The target is a protein from Amborella trichopoda containing a bifunctional inhibitor/plant lipid transfer protein/seed storage helical domain.

Target sequence: MKIPYFSVLLSFVLLVSSGLPSANGACDISTLTPCGSAFYNSQPPTPTCCSRLLDQQSCYCQYLKDPRYSGIINSPNGKSILRACKVPIPRC

Starting design, an 84-residue minibinder: SKSEEVEELLQFLENILQNGVDKVDNKTLQKIVKKVKKVLKESGELSEEAEEALEELEKLAKKPKNPANVKFVIAMLIALLEKA

Here is the predicted structure of the unmutated complex.
């Protein structure tokens, strides 16, 4: 199907739909590494840290079930940082 | 699929997380971060995102000794290795 420049842009968007960010529903706690200084070194959360916390908010129940990660989310500083970034804590 | 070296490293890190965090000094933590970076690079699993994460973890490992930093760094390394 030969499509003029106009339609090529439309097809490119569909194929490159990689403008889709990495699926925010995919849970990857390593994306929170920018938050380490805020969690454990008494530094304010950076905008990058807050953005990652917002992106991962649907994953917190999964993290809380994993003993390797639950202590990060449940820490007293963790709750303070979530509040500072205005990230709602989902009910599990 | 994970190599035998990755799986052995994962077991080592998980053991530290459960029982040995207080025993890991900053020099040892820095060596652990470097080891994980090398293993990921050799396995072809060192994405641009993983490199950025490892740089942040190296900075945390240089801070004064802090058991919470050790826990955070080890947990993030485990997550990076499990993605590989």
């Amino acid at each position: 199907m030969k499509i003029p420049y106009f339609s090529v842009l439309l097809s490119f968007v569909l194929l490159v739909s990689s403008g889709l960010p990495s699926a925010n529903g995919a849970c990857d706690i390593s994306t929170l590494t920018p938050c380490g200084s805020a969690f454990y070194n008494s530094q304010p959360p950076t905008p990058t840290c807050c953005s990652r916390l917002l992106d991962q908010q649907s994953c917190y129940c999964q993290y809380l079930k994993d003993p390797r990660y639950s202590g990060i989310i449940n820490s007293p500083n963790g709750k303070s940082i979530l509040r500072a970034c205005k990230v709602p804590i989902p009910r599990c | 699929s994970k190599s035998e070296e990755v799986e052995e490293l994962l077991q080592f890190l998980e053991n530290i997380l459960q029982n040995g965090v207080d025993k890991v000094d900053n020099k040892t933590l820095q060596k652990i971060v470097k080891k994980v970076k090398k293993v990921l690079k050799e396995s072809g699993e060192l994405s641009e995102e993983a490199e950025e994460a490892l740089e942040e973890l190296e900075k945390l490992a240089k801070k004064p000794k802090n058991p919470a930093n050790v826990k955070f760094v080890i947990a993030m390394l485990i997550a990076l290795l499990e993605k590989a």

The target site includes a helical stretch from Ile29 to Tyr40, together with loop residues Asp28, Arg68 and Tyr69. All structures and outcomes here are computed rather than measured, with each change's effect inferred from the modelled interface. Every substitution is made in the binder, on the running best, which is initially the starting design.

Binder Glu14 forms a salt bridge with target Arg68, while Met76, in binder helix 4, rests against target Ile29, Ser30 and Thr33. How would you characterise the impact of Glu14→Gln and Met76→Trp on the bound state?

Prediction: It is greatly destabilised, and no reliable binding pose emerges. Tryptophan may be too bulky to replace flexible methionine, and glutamine removes a charge, but their effects cannot be separated.

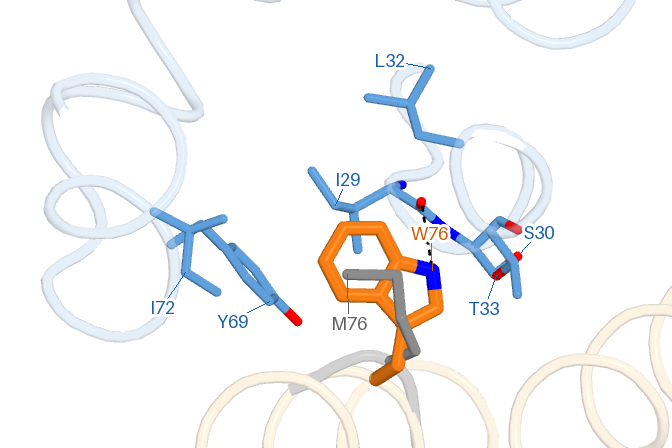
Met76→Trp is shown near target Ile29, Ser30 and Thr33, with the old side chain gray, the new one orange and target residues blue. Throughout, dashed lines are the polar contacts of just the one model drawn; the text counts only contacts that most of the models share.

Binder Phe72 lies against target Thr33, Gly36, Phe39 and Ile72, and binder Glu14 pairs with target Arg68. Where does the variant with Glu14→Leu and Phe72→Tyr land relative to the running best?

Prediction: Below it. The tyrosine hydrogen-bonds to the backbone of target Leu32, but the leucine only grazes target Arg68. The new bond may not repay the lost salt bridge and the cost of burying a hydroxyl.

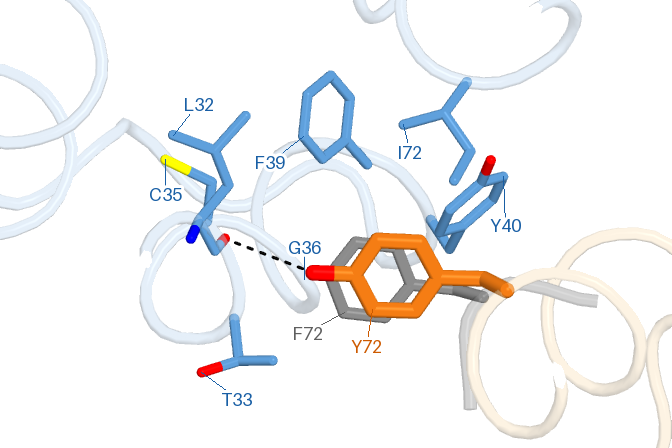
Phe72→Tyr is shown with target Leu32, Gly36, Phe39 and Tyr40.

Binder Lys63 just reaches target Asn41, and binder Ala79 sits against target Ser30 and Tyr69. What is your verdict on Lys63→His with Ala79→Gly: tighter, looser or the same binding?

Prediction: Tighter, and both are carried forward. The histidine meets target Tyr40, while the glycine makes only light contacts. Binder Glu56, Met76 and Ile78 gain packing against target Thr33, Leu32 and Tyr69, respectively. Removing a methyl may let helix 4 settle closer, though the histidine could also be responsible.

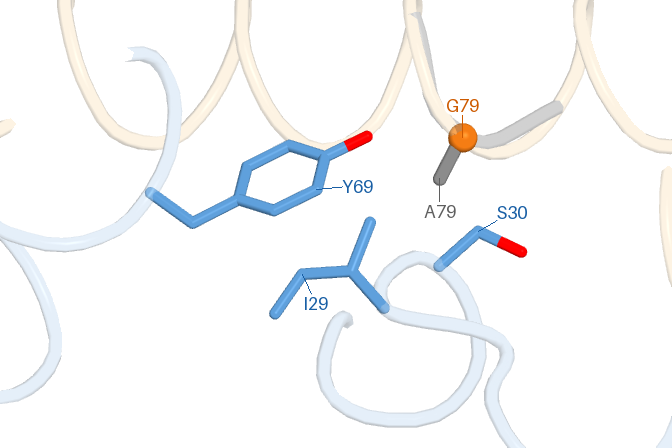
Ala79→Gly is shown near target Ile29, Ser30 and Tyr69, with the old binder overlaid on the new pose.

Binder Glu56 leans on target Thr33, and binder Glu82 forms another salt bridge with target Arg68. Do Glu56→Gly and Glu82→Lys together favour or disfavour binding?

Prediction: They strongly disfavour it. The glycine loses its hold on the target, and the lysine puts positive charge beside target Arg68. Repulsion and lost packing probably outweigh new contacts at target Tyr40.

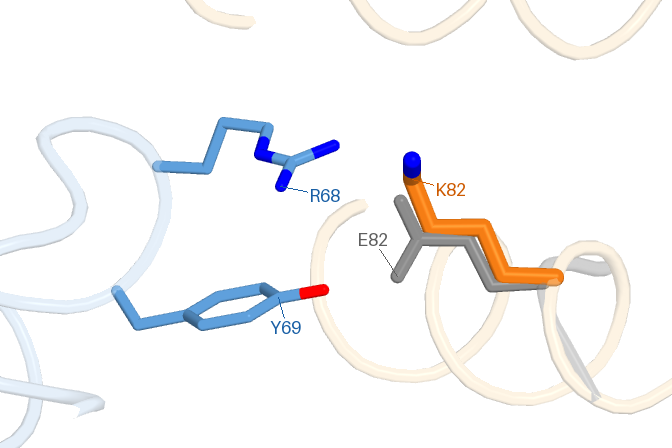
Glu82→Lys is shown beside target Arg68 and Tyr69.

Binder Gly79 skims target Asp28, Ile29, Ser30 and Tyr69, while binder Lys83 forms a salt bridge with that aspartate. What do Gly79→His and Lys83→Ala do to the bound state?

Prediction: It is greatly destabilised. The histidine hydrogen-bonds to target Asp28, but the salt bridge disappears, along with some packing at target Phe39, Tyr40 and Arg68. The ring may wedge the surfaces apart, compounding the loss of charge.

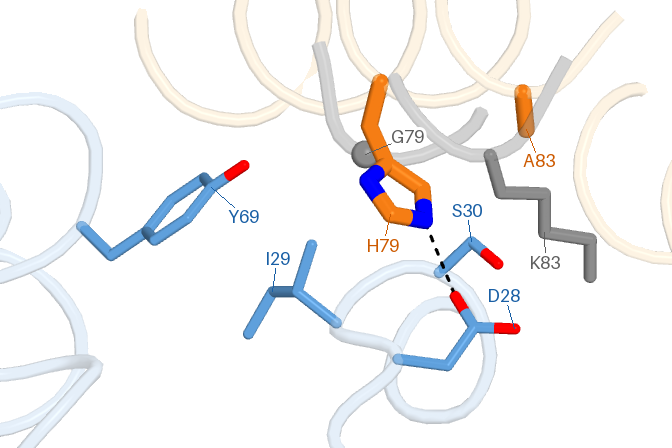
Gly79→His and Lys83→Ala are shown with target Asp28, Ile29, Ser30 and Tyr69.

Asn69, in binder helix 4, rests against target Tyr40. Where does the Asn69→His variant land relative to the running best?

Prediction: Above it, so it becomes the running best. The histidine keeps the packing and hydrogen-bonds to the backbone of target Tyr40, which also gains a bond from the backbone of binder Leu60. This lone substitution earns the credit, plausibly because its ring offers both a flat surface and a well-placed polar group.

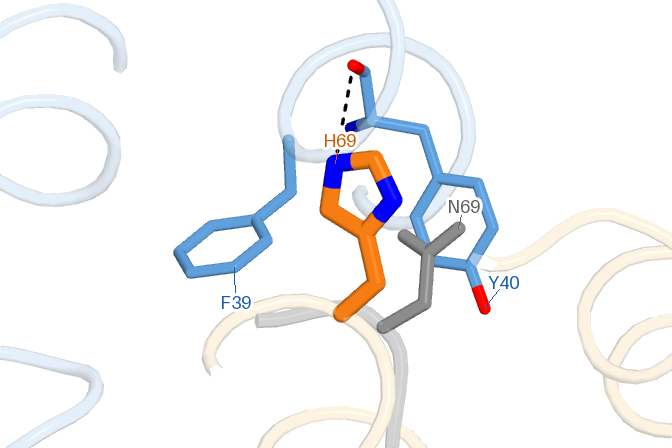
Asn69→His is shown beside target Phe39 and Tyr40.

Binder Ala75 nestles against target Tyr69, and binder Glu82 pairs with target Arg68. Is binding tighter, looser or the same with Ala75→Arg and Glu82→Leu?

Prediction: Much looser, with no dependable pose to inspect. The variant removes an acid and adds a long, positive side chain near target Arg68, so unfavourable charge and crowding are both plausible causes.

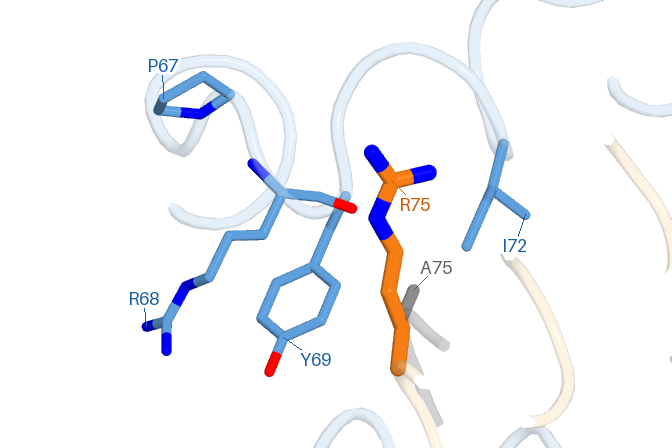
Ala75→Arg is shown with target Pro67, Arg68, Tyr69 and Ile72.

Binder Phe72 now contacts target Gly36, Phe39 and Ile72, while its neighbour Val73 brushes target Tyr40. Do Phe72→Tyr and Val73→Phe favour or disfavour binding?

Prediction: They disfavour it. The tyrosine hydrogen-bonds to the target backbone at Leu32, Thr33 and Gly36, but the new phenylalanine remains peripheral, and binder Glu56 loses its packing on target Thr33. Both tyrosine variants fare worse, suggesting that this patch prefers a nonpolar ring, although neither isolates the substitution.

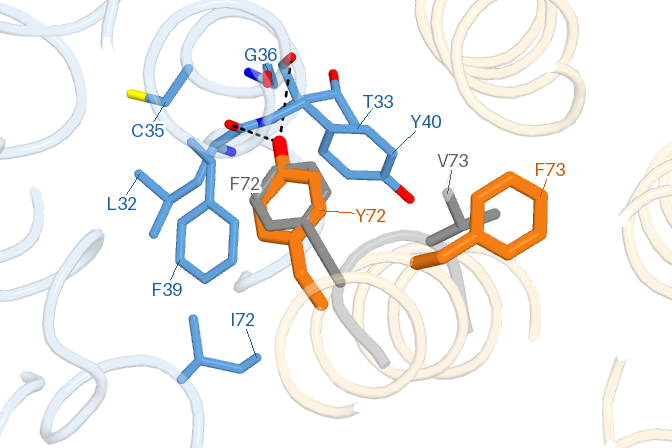
Phe72→Tyr and Val73→Phe are shown with target Leu32, Thr33, Gly36 and Tyr40.

Binder Glu49 has no consistent partner on the target, whereas binder Lys83 pairs with target Asp28. How do Glu49→Leu and Lys83→Arg affect the bound state?

Prediction: It is destabilised. The leucine scarcely reaches target Arg52, and the new arginine lies against target Asp28 without forming a salt bridge. Keeping the charge apparently does not preserve the geometry needed for pairing.

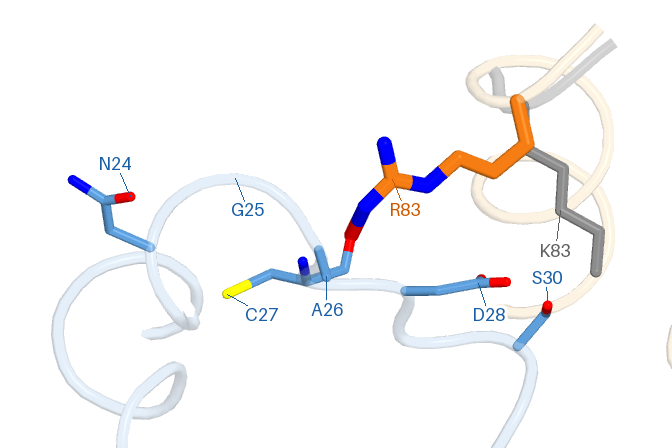
Lys83→Arg is shown near target Cys27, Asp28 and Ser30.

Leu10, in binder helix 1, makes no lasting contact with the target. Where does the Leu10→Ile variant land relative to the running best?

Prediction: On par, and it is not kept. The isoleucine only brushes target Arg68, so exchanging similar hydrophobic side chains here probably changes little.

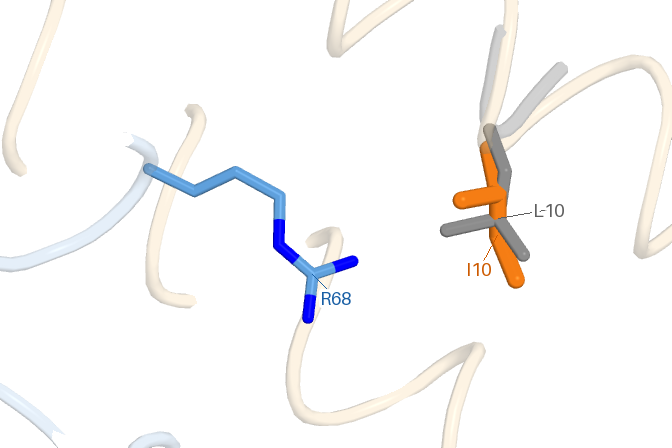
Leu10→Ile is shown with target Arg68.

Binder His63 now touches target Tyr40 only lightly, and binder Lys71 grazes target Ile72. What is your verdict on His63→Trp with Lys71→Trp: tighter, looser or the same?

Prediction: Much looser. Binder Trp63 meets target Tyr40, while binder Trp71 contacts target Arg68 and Ile72 and bonds to the arginine's backbone. However, binder Leu60 and His69 lose their hydrogen bonds to target Tyr40. The large rings seem to gain contacts by disturbing more useful ones.

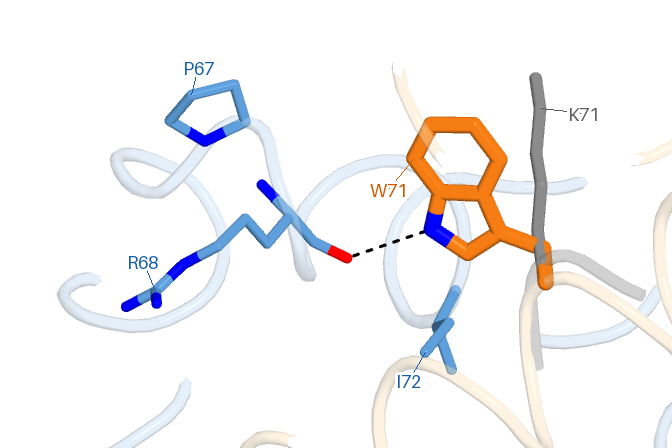
Lys71→Trp is shown beside target Pro67, Arg68 and Ile72.

Gln18, in binder helix 1, has no regular target partner, and binder Ala68 just reaches target Phe39. Do Gln18→Phe and Ala68→Glu favour or disfavour binding?

Prediction: They favour it, and both are kept. The phenylalanine settles against target Pro67 and Arg68, while the glutamate skims target Phe39, Gly71 and Ser75. Aromatic rings suit the faces of proline and arginine, making this added packing a likely, though unisolated, explanation.

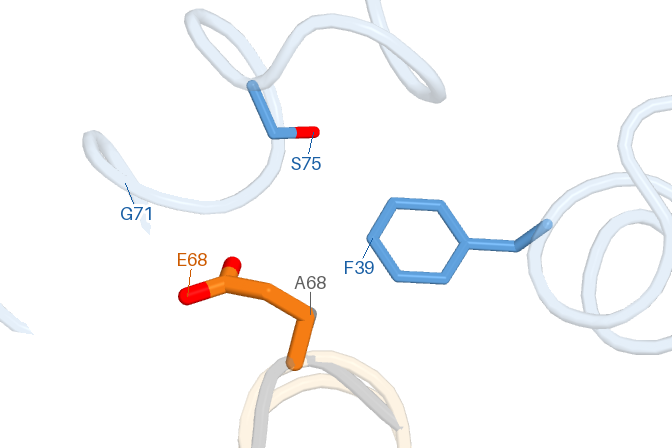
Ala68→Glu is shown near target Phe39, Gly71 and Ser75, with the old binder overlaid on the new pose.

Binder Gln11 makes no persistent target contact, while binder His69 both packs against and hydrogen-bonds to target Tyr40. How would you characterise the impact of Gln11→Phe and His69→Ala on the bound state?

Prediction: It is destabilised. The phenylalanine finds no partner, and the alanine keeps the packing but loses the hydrogen bond. A new bond from binder Glu68 to target Asn77 apparently cannot compensate, consistent with histidine's earlier benefit.

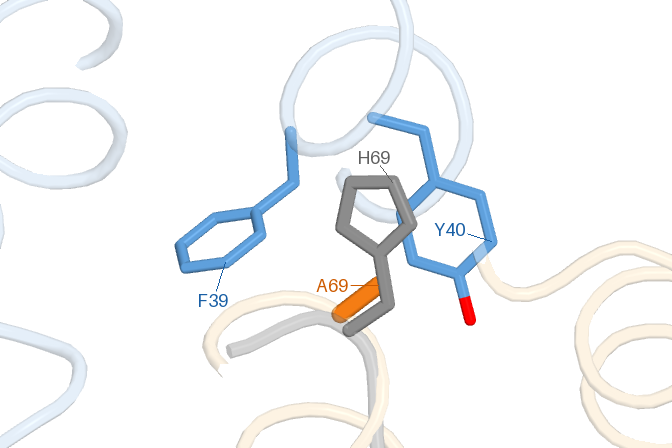
His69→Ala is shown beside target Phe39 and Tyr40.

Glu4, in binder helix 1, has no stable target contact, and Pro64, in a binder loop, brushes target Tyr40. Where does the variant with Glu4→Lys and Pro64→Ala land relative to the running best?

Prediction: Above it, and both are carried forward. Neither residue gains a contact, and binder Ala53 loses its packing against target Thr33. The contacts do not explain the improvement.

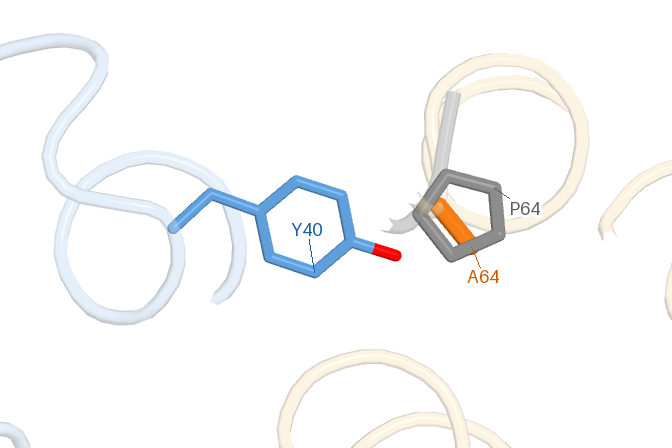
Pro64→Ala is shown with target Tyr40.

Binder Ala64 grazes target Tyr40, and binder Ala75 sits against target Tyr69. Is binding tighter, looser or the same with Ala64→Gly and Ala75→Ile?

Prediction: Much looser. The glycine loses contact, and although the isoleucine still meets target Tyr69, the binder shifts. Despite gains elsewhere, binder Glu14 and Leu17 lose packing on target Arg68, as does binder Phe18 on target Pro67. The branched side chain may push this target loop away, while glycine may loosen the binder's own loop.

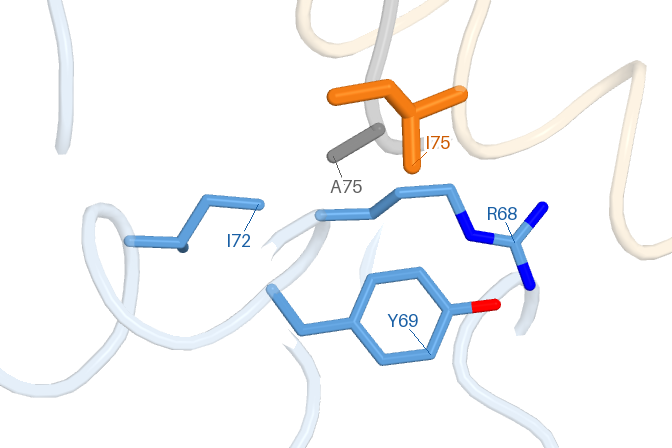
Ala75→Ile is shown with target Arg68, Tyr69 and Ile72.

Binder Leu10 now brushes target Arg68, the salt-bridge partner of binder Glu14. Do Leu10→Glu and Glu14→Gln favour or disfavour binding?

Prediction: They do neither, and the running best stands. Binder Glu10 takes over the salt bridge, while binder Gln14 hydrogen-bonds to the same arginine. The acid can apparently move one helical turn at little cost.

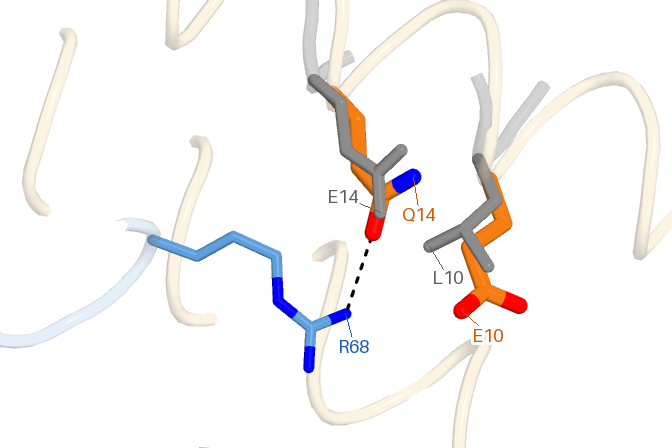
Leu10→Glu and Glu14→Gln are shown beside target Arg68.

The overall best design carries Glu4→Lys, Gln18→Phe, Lys63→His, Pro64→Ala, Ala68→Glu, Asn69→His and Ala79→Gly. It is predicted to be far better than the starting design, and its interface is modelled with confidence.

Final sequence: SKSKEVEELLQFLENILFNGVDKVDNKTLQKIVKKVKKVLKESGELSEEAEEALEELEKLAKHAKNPEHVKFVIAMLIGLLEKA

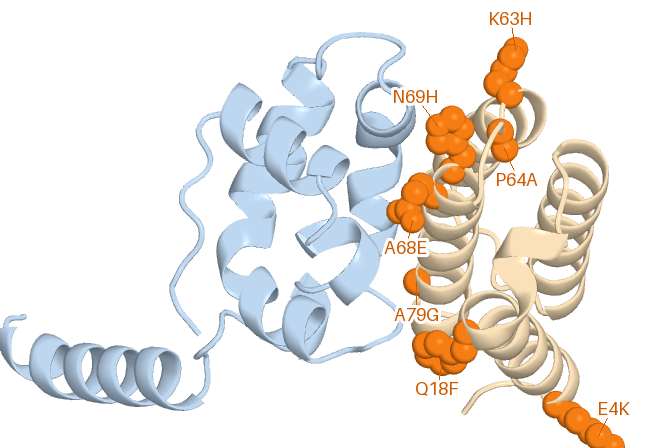
The whole final complex is shown with the target pale blue, the binder pale orange and side chains that differ from the start as orange spheres.

Against this target, the predictions favour complementary charges at the loops: acids at binder positions 14 (or 10) and 82 for target Arg68, and lysine at binder position 83 for target Asp28. Binder Leu17, Phe18 and Ile78 add hydrophobic packing around that arginine.

Along the target's helical stretch, they favour nonpolar binder residues, with Phe72 and Met76 supported by Leu57, Leu60 and Leu80. Histidine at binder position 69, facing target Tyr40, has the clearest individual support. Small residues appear best at binder positions 75 and 79, though that evidence comes from paired substitutions.

The predictions argue against adding bulk at binder positions 75, 76 and 79, a hydroxyl at 72 or paired tryptophans at 63 and 71. They also disfavour placing positive charge beside target Arg68, or giving up a salt bridge without replacing it.